# Side-chain replacements in a minibinder against ribosomal protein bS6

The starting design is a helical minibinder of 90 residues that sits across the β-sheet of its target, small ribosomal subunit protein bS6 from Parabacteroides distasonis. All structures here are computed models, and every effect on binding is a prediction drawn from them, not a measurement.

Target sequence: MNNYETVFILTPVLSDAQMKEAVEKFTNLLKAQGAEIVNEENWGLRKLAYPIDKKTTGFYQLVEFKADPSVIATLELNFRRDERVIRFLTFRQDKYAAEYAAKRRNLKSSKETVKENN

Starting design: SEEDLLNPEQKKILKQAIEAAKEALKKSPGNPKAVIIQANFAAVRAKDVEKSKLIVRLALREAYKDDPELAAILIPIGQKRVEEYFKLQQ

Co-folded model of the target and the binder:
């Protein structure tokens, strides 16, 4: 089993309930394929890195999971078939890099004094 | 300069990656994962692993120009993510 991260973007025209249902579809798909969910992060509505089909925002969901490599093809096929998913990015993760990124995020509060330097 | 290694379309992608990284840094200054992810979404559009990695480096260096020590840590992480993305596409 390998460590993976997927970030998928849902169309901004979903209600909160519709967004939640879409996220649950993909996390349930992963579990049904034998994946172990390690972390889920709902980033909510965010600006897209580039415009897609005249949209400038989307709902971002990040999922970290452990899975057999064969699960990735199934996951991405289901992303492509779902009209609610406007983009996705999946990659194999180095476990230590993921933990380091989380550690750097937690250092935000200790950097408050640096942000006050003008 | 290294920007000269990019064709005109890749230069547009670089500009988008820089803007996305800066916006993510402004919105979530304590979350470098978000900054890297936004740069990655733009950069993989180059459809060339080496150009995408160059774009990630240039975008993160610009976004973190006031903290070059942190940029030096984050650039390899962002470039590795691009490498792993393209491996899955093969």
């Amino acid at each position: 089993m390998n460590n993976y991260e997927t970030v998928f973007i849902l169309t901004p025209v979903l209600s909160d309930a519709q967004m939640k249902e879409a996220v649950e579809k993909f996390t349930n798909l992963l579990k049904a394929q034998g994946a172990e969910i390690v972390n889920e992060e709902n980033w909510g509505l965010r600006k897209l890195a580039y415009p897609i089909d005249k949209k400038t925002t989307g709902f971002y969901q990040l999922v970290e999971f452990k899975a057999d490599p064969s699960v990735i093809a199934t996951l991405e096929l289901n992303f492509r078939r779902d009209e609610r998913v406007i983009r996705f990015l999946t990659f194999r993760q180095d476990k230590y890099a993921a933990e380091y990124a989380a550690k750097r995020r937690n250092l935000k509060s200790s950097k408050e004094t640096v942000k006050e330097n003008n | 300069s290294e920007e000269d290694l990019l064709n005109p379309e890749q230069k547009k992608i670089l500009k988008q990656a820089i803007e996305a990284a800066k916006e993510a840094l402004k919105k979530s200054p304590g979350n470098p994962k978000a900054v890297i992810i936004q740069a990655n979404f733009a950069a993989v559009r180059a459809k060339d692993v080496e150009k995408s990695k160059l774009i990630v480096r240039l975008a993160l260096r610009e976004a973190y120009k006031d903290d070059p020590e942190l940029a030096a840590i984050l650039i390899p992480i962002g470039q590795k993510r691009v490498e792993e993305y393209f491996k899955l596409q093969q």

Binder helix 2 lies at the center of the interface, placing I37 and F41 on a hydrophobic patch of the sheet while K33 forms salt bridges with target E41 and E64. Helix 1 runs past target R46, K47 and A49, and helix 4 covers the target strand from L89 to R92. Each candidate is made from, and compared with, the best design so far, called the template.

## 1. I37V and Q89M

Binder I37, in helix 2, rests against target V7 and W43, while Q89, in helix 4, only grazes target E76. With both replacements, the candidate ranks far lower than the starting design and has no reliable binding pose. Valine is one carbon smaller than isoleucine and may leave a gap over the sheet, although its effect cannot be separated from that of Q89M.

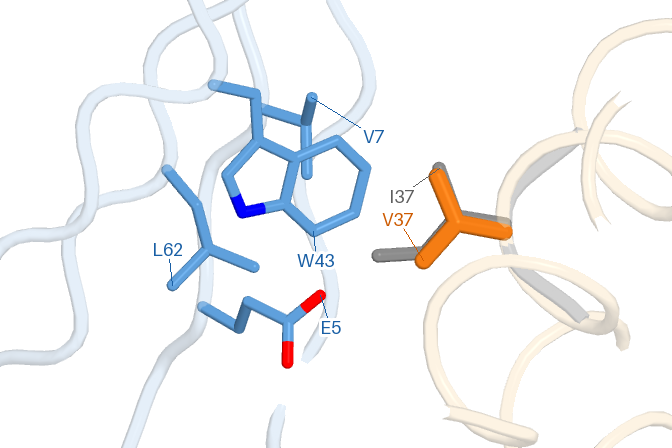
I37V is overlaid on the template's pose, with the old side chain in gray, the new one in orange and target E5, V7, W43 and L62 in blue. Each close-up shows one of several predicted models, with close polar atoms joined by dashes; the text follows the consensus of the predictions, so the two can differ.

## 2. N40F

Binder N40, in helix 2, makes marginal contact with target L89. The phenylalanine candidate is expected to be a weaker binder and is set aside. Its placement is too uncertain to assign contacts, but a rigid aromatic ring may fit poorly in the available space.

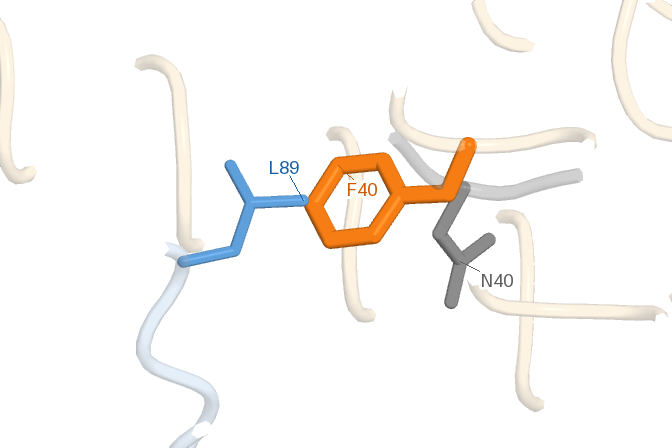
N40F is shown beside target L89.

## 3. R81K and Q89R

Both replacements fall in binder helix 4, where R81 forms a salt bridge with target E5 and lies against F91, and Q89 just reaches target E76. This candidate ranks far higher and becomes the template.

K81 keeps both contacts of the arginine, and R89 forms a new salt bridge with target E76. Elsewhere, binder Y85 gains contact with target F91, and binder L70 loses target R104. The added charge pair plausibly secures the end of helix 4, but neither replacement is tested alone.

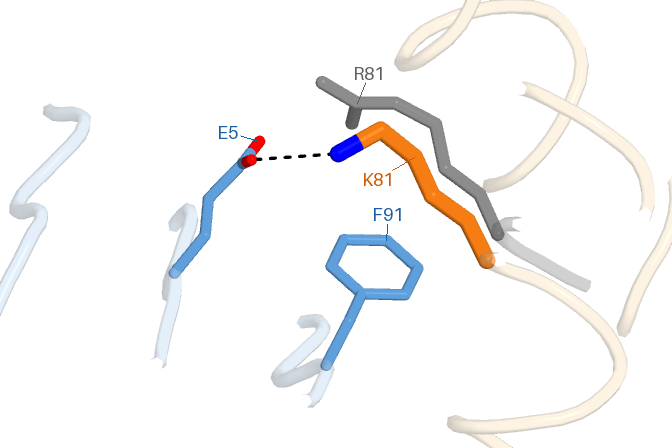
R81K is shown with target E5 and F91.

## 4. K27E

This replacement reverses the charge of binder K27, which lies against target R46 from helix 1. The ranking is essentially unchanged, so the template keeps lysine. E27 does form a salt bridge with R46, but the attraction may do little more than repay the cost of drawing both charges away from water.

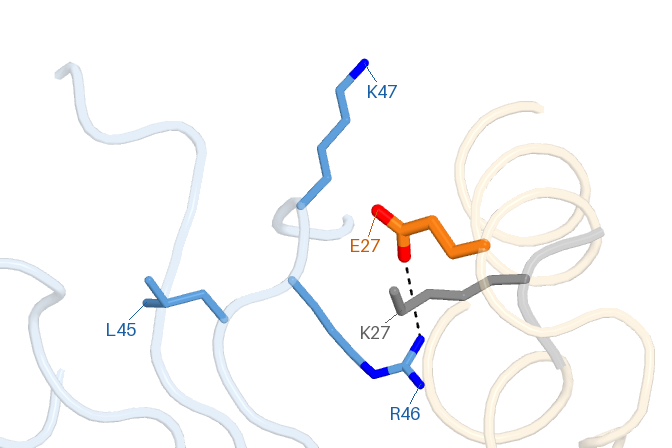
K27E is shown near target L45, R46 and K47.

## 5. K81D and E84I

In binder helix 4, K81 pairs with target E5 and touches F91, while E84 contacts target R92. Together the replacements are expected to give a much weaker binder, for which no dependable pose emerges. Aspartate would bring a negative charge toward E5, so the loss of that pairing is a likely cause. Removing the acidic side chain beside R92 may also contribute.

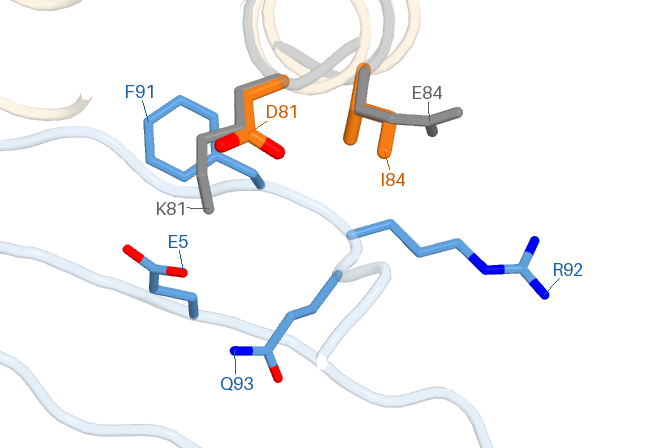
K81D and E84I are overlaid on the template's pose near target E5, F91, R92 and Q93.

## 6. A34G and F41K

In binder helix 2, A34 touches target W43, and F41 sits among target V7, I9, Y60, R87, F88 and L89. The candidate ranks far below the template and cannot be placed with confidence. Lysine would put a charge into a largely hydrophobic site, and glycine both removes a methyl group and tends to destabilize helices. Either could account for the result.

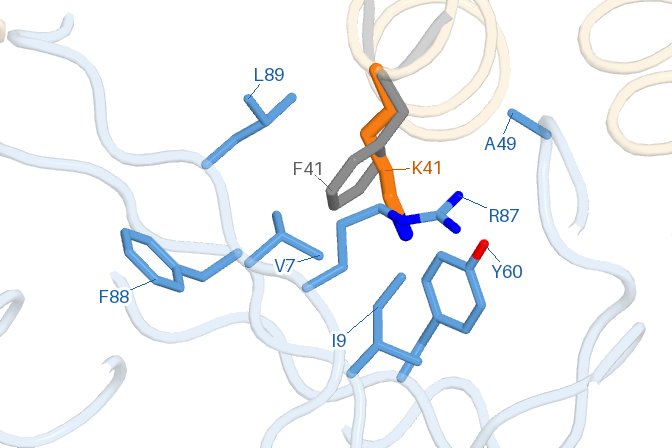
F41K is overlaid on the template's pose among target V7, I9, Y60, R87, F88 and L89.

## 7. F41I and D67E

Binder F41 occupies the patch around target I9 and Y60, whereas D67 lies in a binder loop with no lasting target contact. A much weaker binder is expected from this pair, and its pose is unresolved. Isoleucine is hydrophobic but shorter and branched, so it probably cannot cover the same surface as the ring. An effect of D67E cannot be excluded.

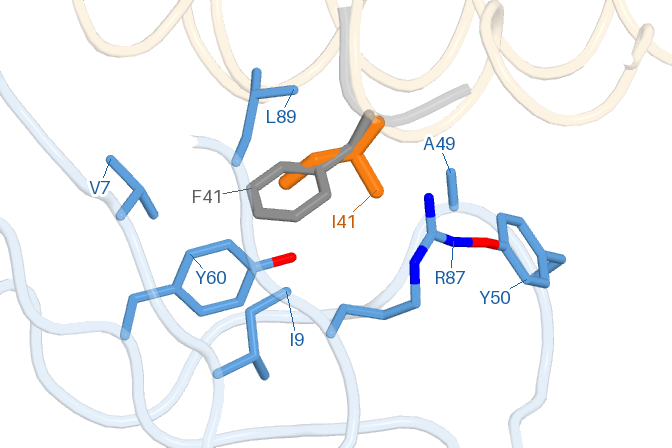
F41I is shown with target V7, I9, Y60, R87 and L89.

## 8. Q38H

From helix 2, binder Q38 makes hydrogen bonds to the backbone of target K47 and to Y60, against which it also rests. With histidine here, the design ranks far lower. H38 touches target W43 and Y60 but makes neither hydrogen bond, and binder K27 loses contact with target R46. The reach and geometry of the glutamine amide appear to matter more than the packing a ring supplies.

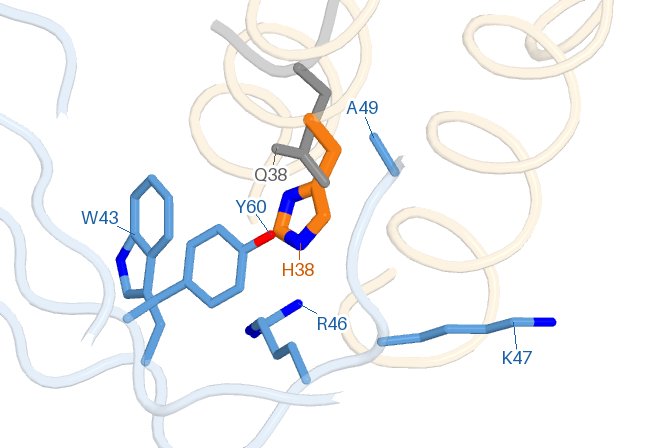
Q38H is shown with target W43, R46, K47 and Y60.

## 9. F41H and E84L

These replacements alter binder F41, on the hydrophobic face of the target sheet, and binder E84, next to target R92. The candidate is expected to be a far weaker binder, and modeling yields no trustworthy pose. Histidine retains a flat ring but is smaller and more polar, which probably suits the patch poorly. E84L may add to the loss.

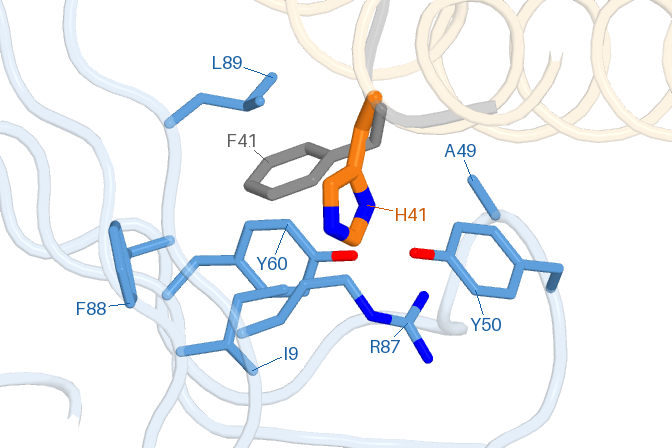
F41H is overlaid on the template's pose near target I9, Y60, R87, F88 and L89.

## 10. Q16E

Binder Q16, in helix 1, brushes the target loop residues A49 and Y50. The candidate ranks about level with the template and is not carried forward. E16 makes the same faint contacts, consistent with a peripheral position where the new charge finds no partner.

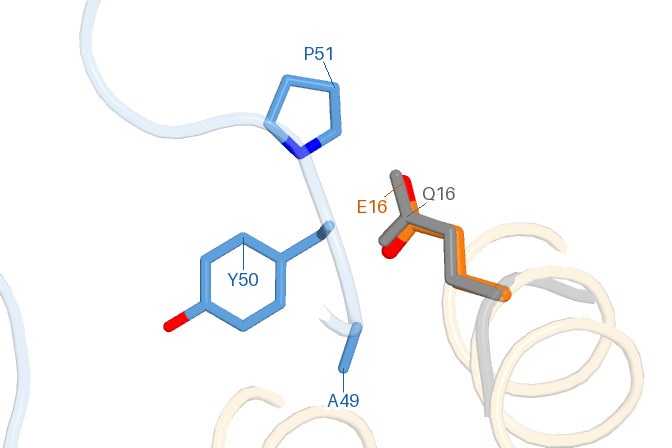
Q16E is shown beside target A49, Y50 and P51.

## 11. N40R

In the current template, binder N40 lightly touches target L89 and F91. Arginine at this position ranks far lower and leaves the pose uncertain. Both target neighbors are nonpolar, so a large charged group would probably lose hydration with nothing to compensate.

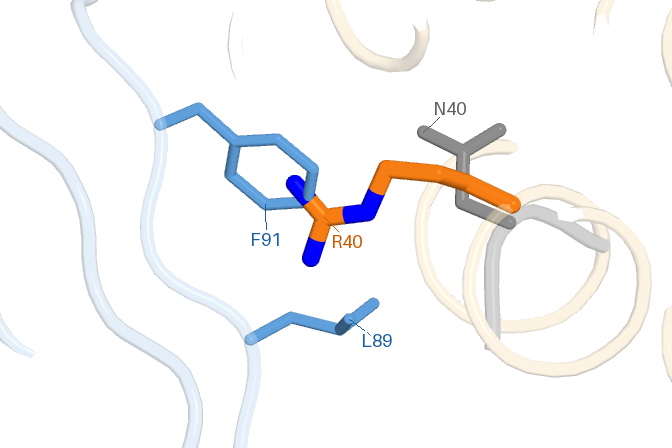
N40R is overlaid on the template's pose beside target L89 and F91.

## 12. Y64F and L88Y

Binder Y64, in helix 3, has no consistent target contact, while L88, in helix 4, fits against target I72 and T90. The expected result is a much weaker binder, with no well-defined placement. Tyrosine may be too bulky for the leucine site, or the loss of the Y64 hydroxyl may disturb the binder's own fold.

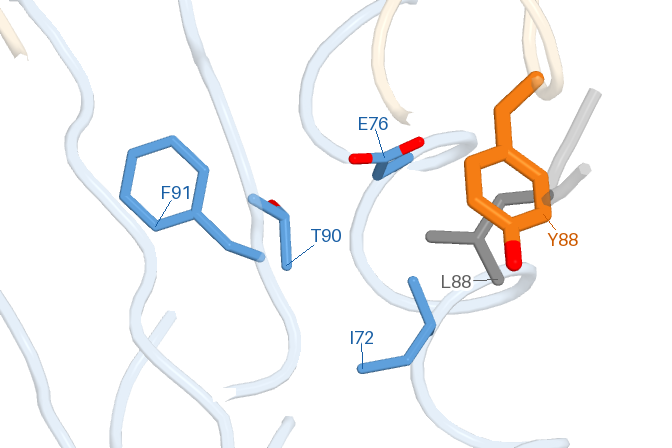
L88Y is shown with target I72, E76, T90 and F91.

## 13. K27E and A34E

Binder K27 lies against target R46, and binder A34 against target W43. With glutamate at both positions, the candidate is expected to be a stronger binder, and it becomes the template.

Each glutamate contacts R46 and forms a salt bridge with it, and E34 also retains the W43 contact. Because K27E alone makes little difference in candidate 4, the gain probably comes from A34E, by itself or in concert with E27.

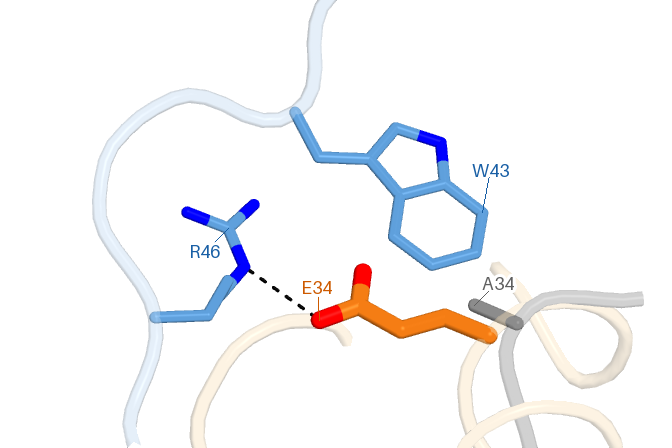
A34E is shown with target W43 and R46.

## 14. N40M

In this template, binder N40 rests against target F91. The methionine candidate ranks higher and is carried forward as the new template.

M40 contacts both L89 and F91 of the target, although binder I73 loses target Y100 and binder Y85 loses F91. A flexible, nonpolar chain can probably adapt to this surface in a way that rigid phenylalanine and charged arginine cannot, with the caveat that those candidates come from earlier templates.

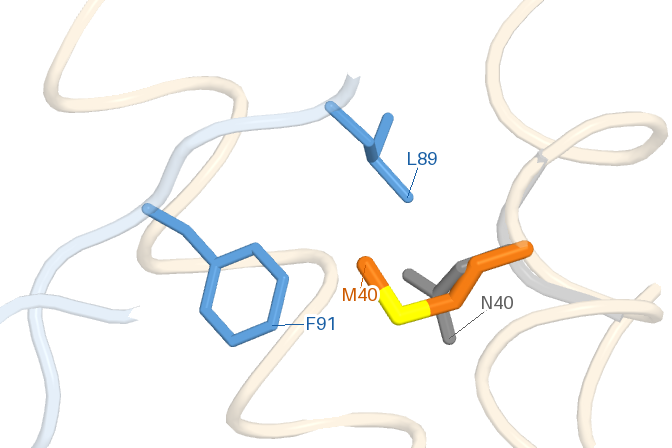
N40M is shown with target L89 and F91.

## 15. E34L

Binder E34 touches target W43 and R46 and forms a salt bridge with the latter. Leucine leaves the expected binding about the same, and the template keeps glutamate.

L34 contacts both residues without the salt bridge. Binder K33 gains contact with target W43, while packing is lost between binder E27 and target R46 and between binder I77 and target Y100. This suggests that filling the space beside W43 and R46 matters at this position, and that a charge is optional.

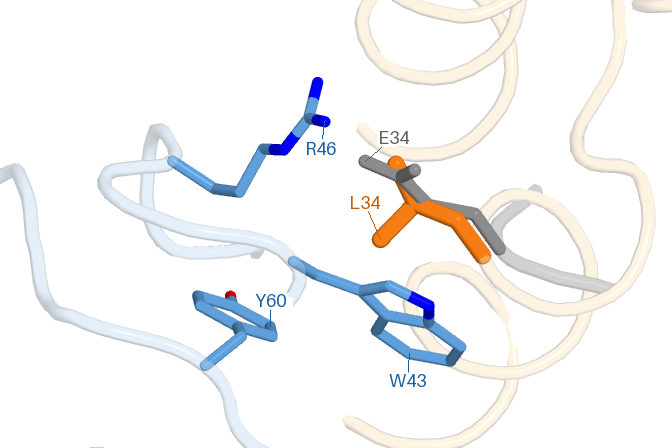
E34L is shown with target W43, R46 and Y60.

## 16. F41K

Here lysine is the only replacement, at the binder position surrounded by target V7, I9, Y60, R87, F88 and L89. The candidate ranks far lower and has no credible pose. F41K is thus damaging even without the A34G of candidate 6, probably because it removes the ring and brings a positive charge into a nonpolar site next to R87.

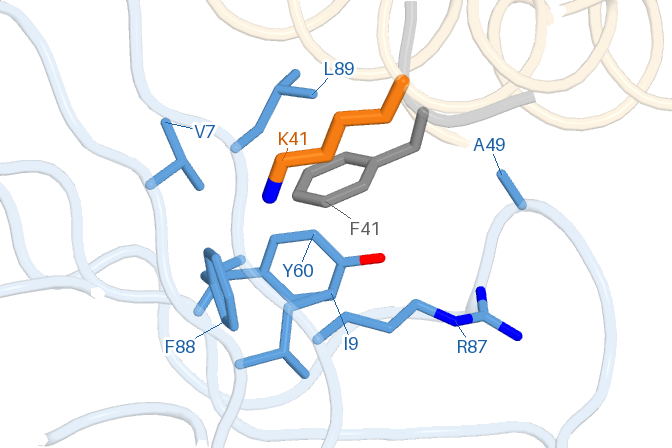
F41K is overlaid on the template's pose with target V7, I9, Y60, R87, F88 and L89.

## The final design

Candidate 14 is the best overall, carrying K27E, A34E, N40M, R81K and Q89R. It ranks far higher than the starting design, and its interface is predicted with confidence.

Final sequence: SEEDLLNPEQKKILKQAIEAAKEALKESPGNPKEVIIQAMFAAVRAKDVEKSKLIVRLALREAYKDDPELAAILIPIGQKKVEEYFKLRQ

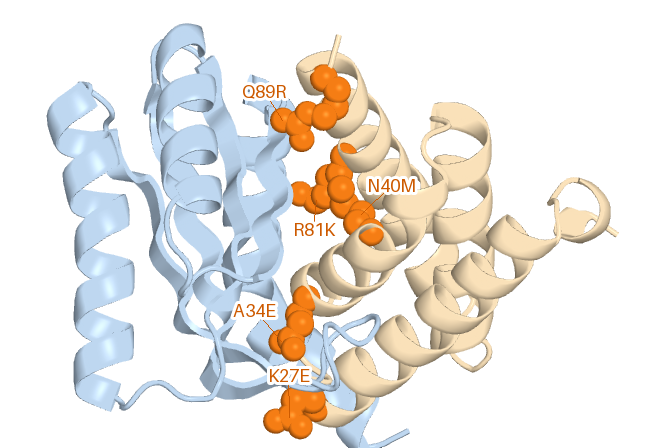
The final complex shows the target in pale blue and the binder in pale orange, with side chains that differ from the start as orange spheres.

## What the target wants from a binder

The predictions favor a nonpolar center on binder helix 2: phenylalanine at 41 against the patch around target V7, I9, Y60 and L89, methionine at 40 against L89 and F91, and probably isoleucine at 37. Beside it, they favor glutamine at binder position 38 for its hydrogen bonds to target K47 and Y60, and glutamate or leucine at 34 to reach target W43 and R46.

Around this center, the favored designs match the target's acidic residues with positive charges, pairing binder K81 with E5, R89 with E76, and the unvaried K33 with E41 and E64. An extra salt bridge does not guarantee a predicted gain, as binder K27E shows.

The predictions argue against lysine at binder position 41, histidine at 38, and arginine or phenylalanine at 40. On the less direct evidence of paired replacements, they also disfavor isoleucine or histidine at 41, valine at 37, aspartate at 81 and tyrosine at 88.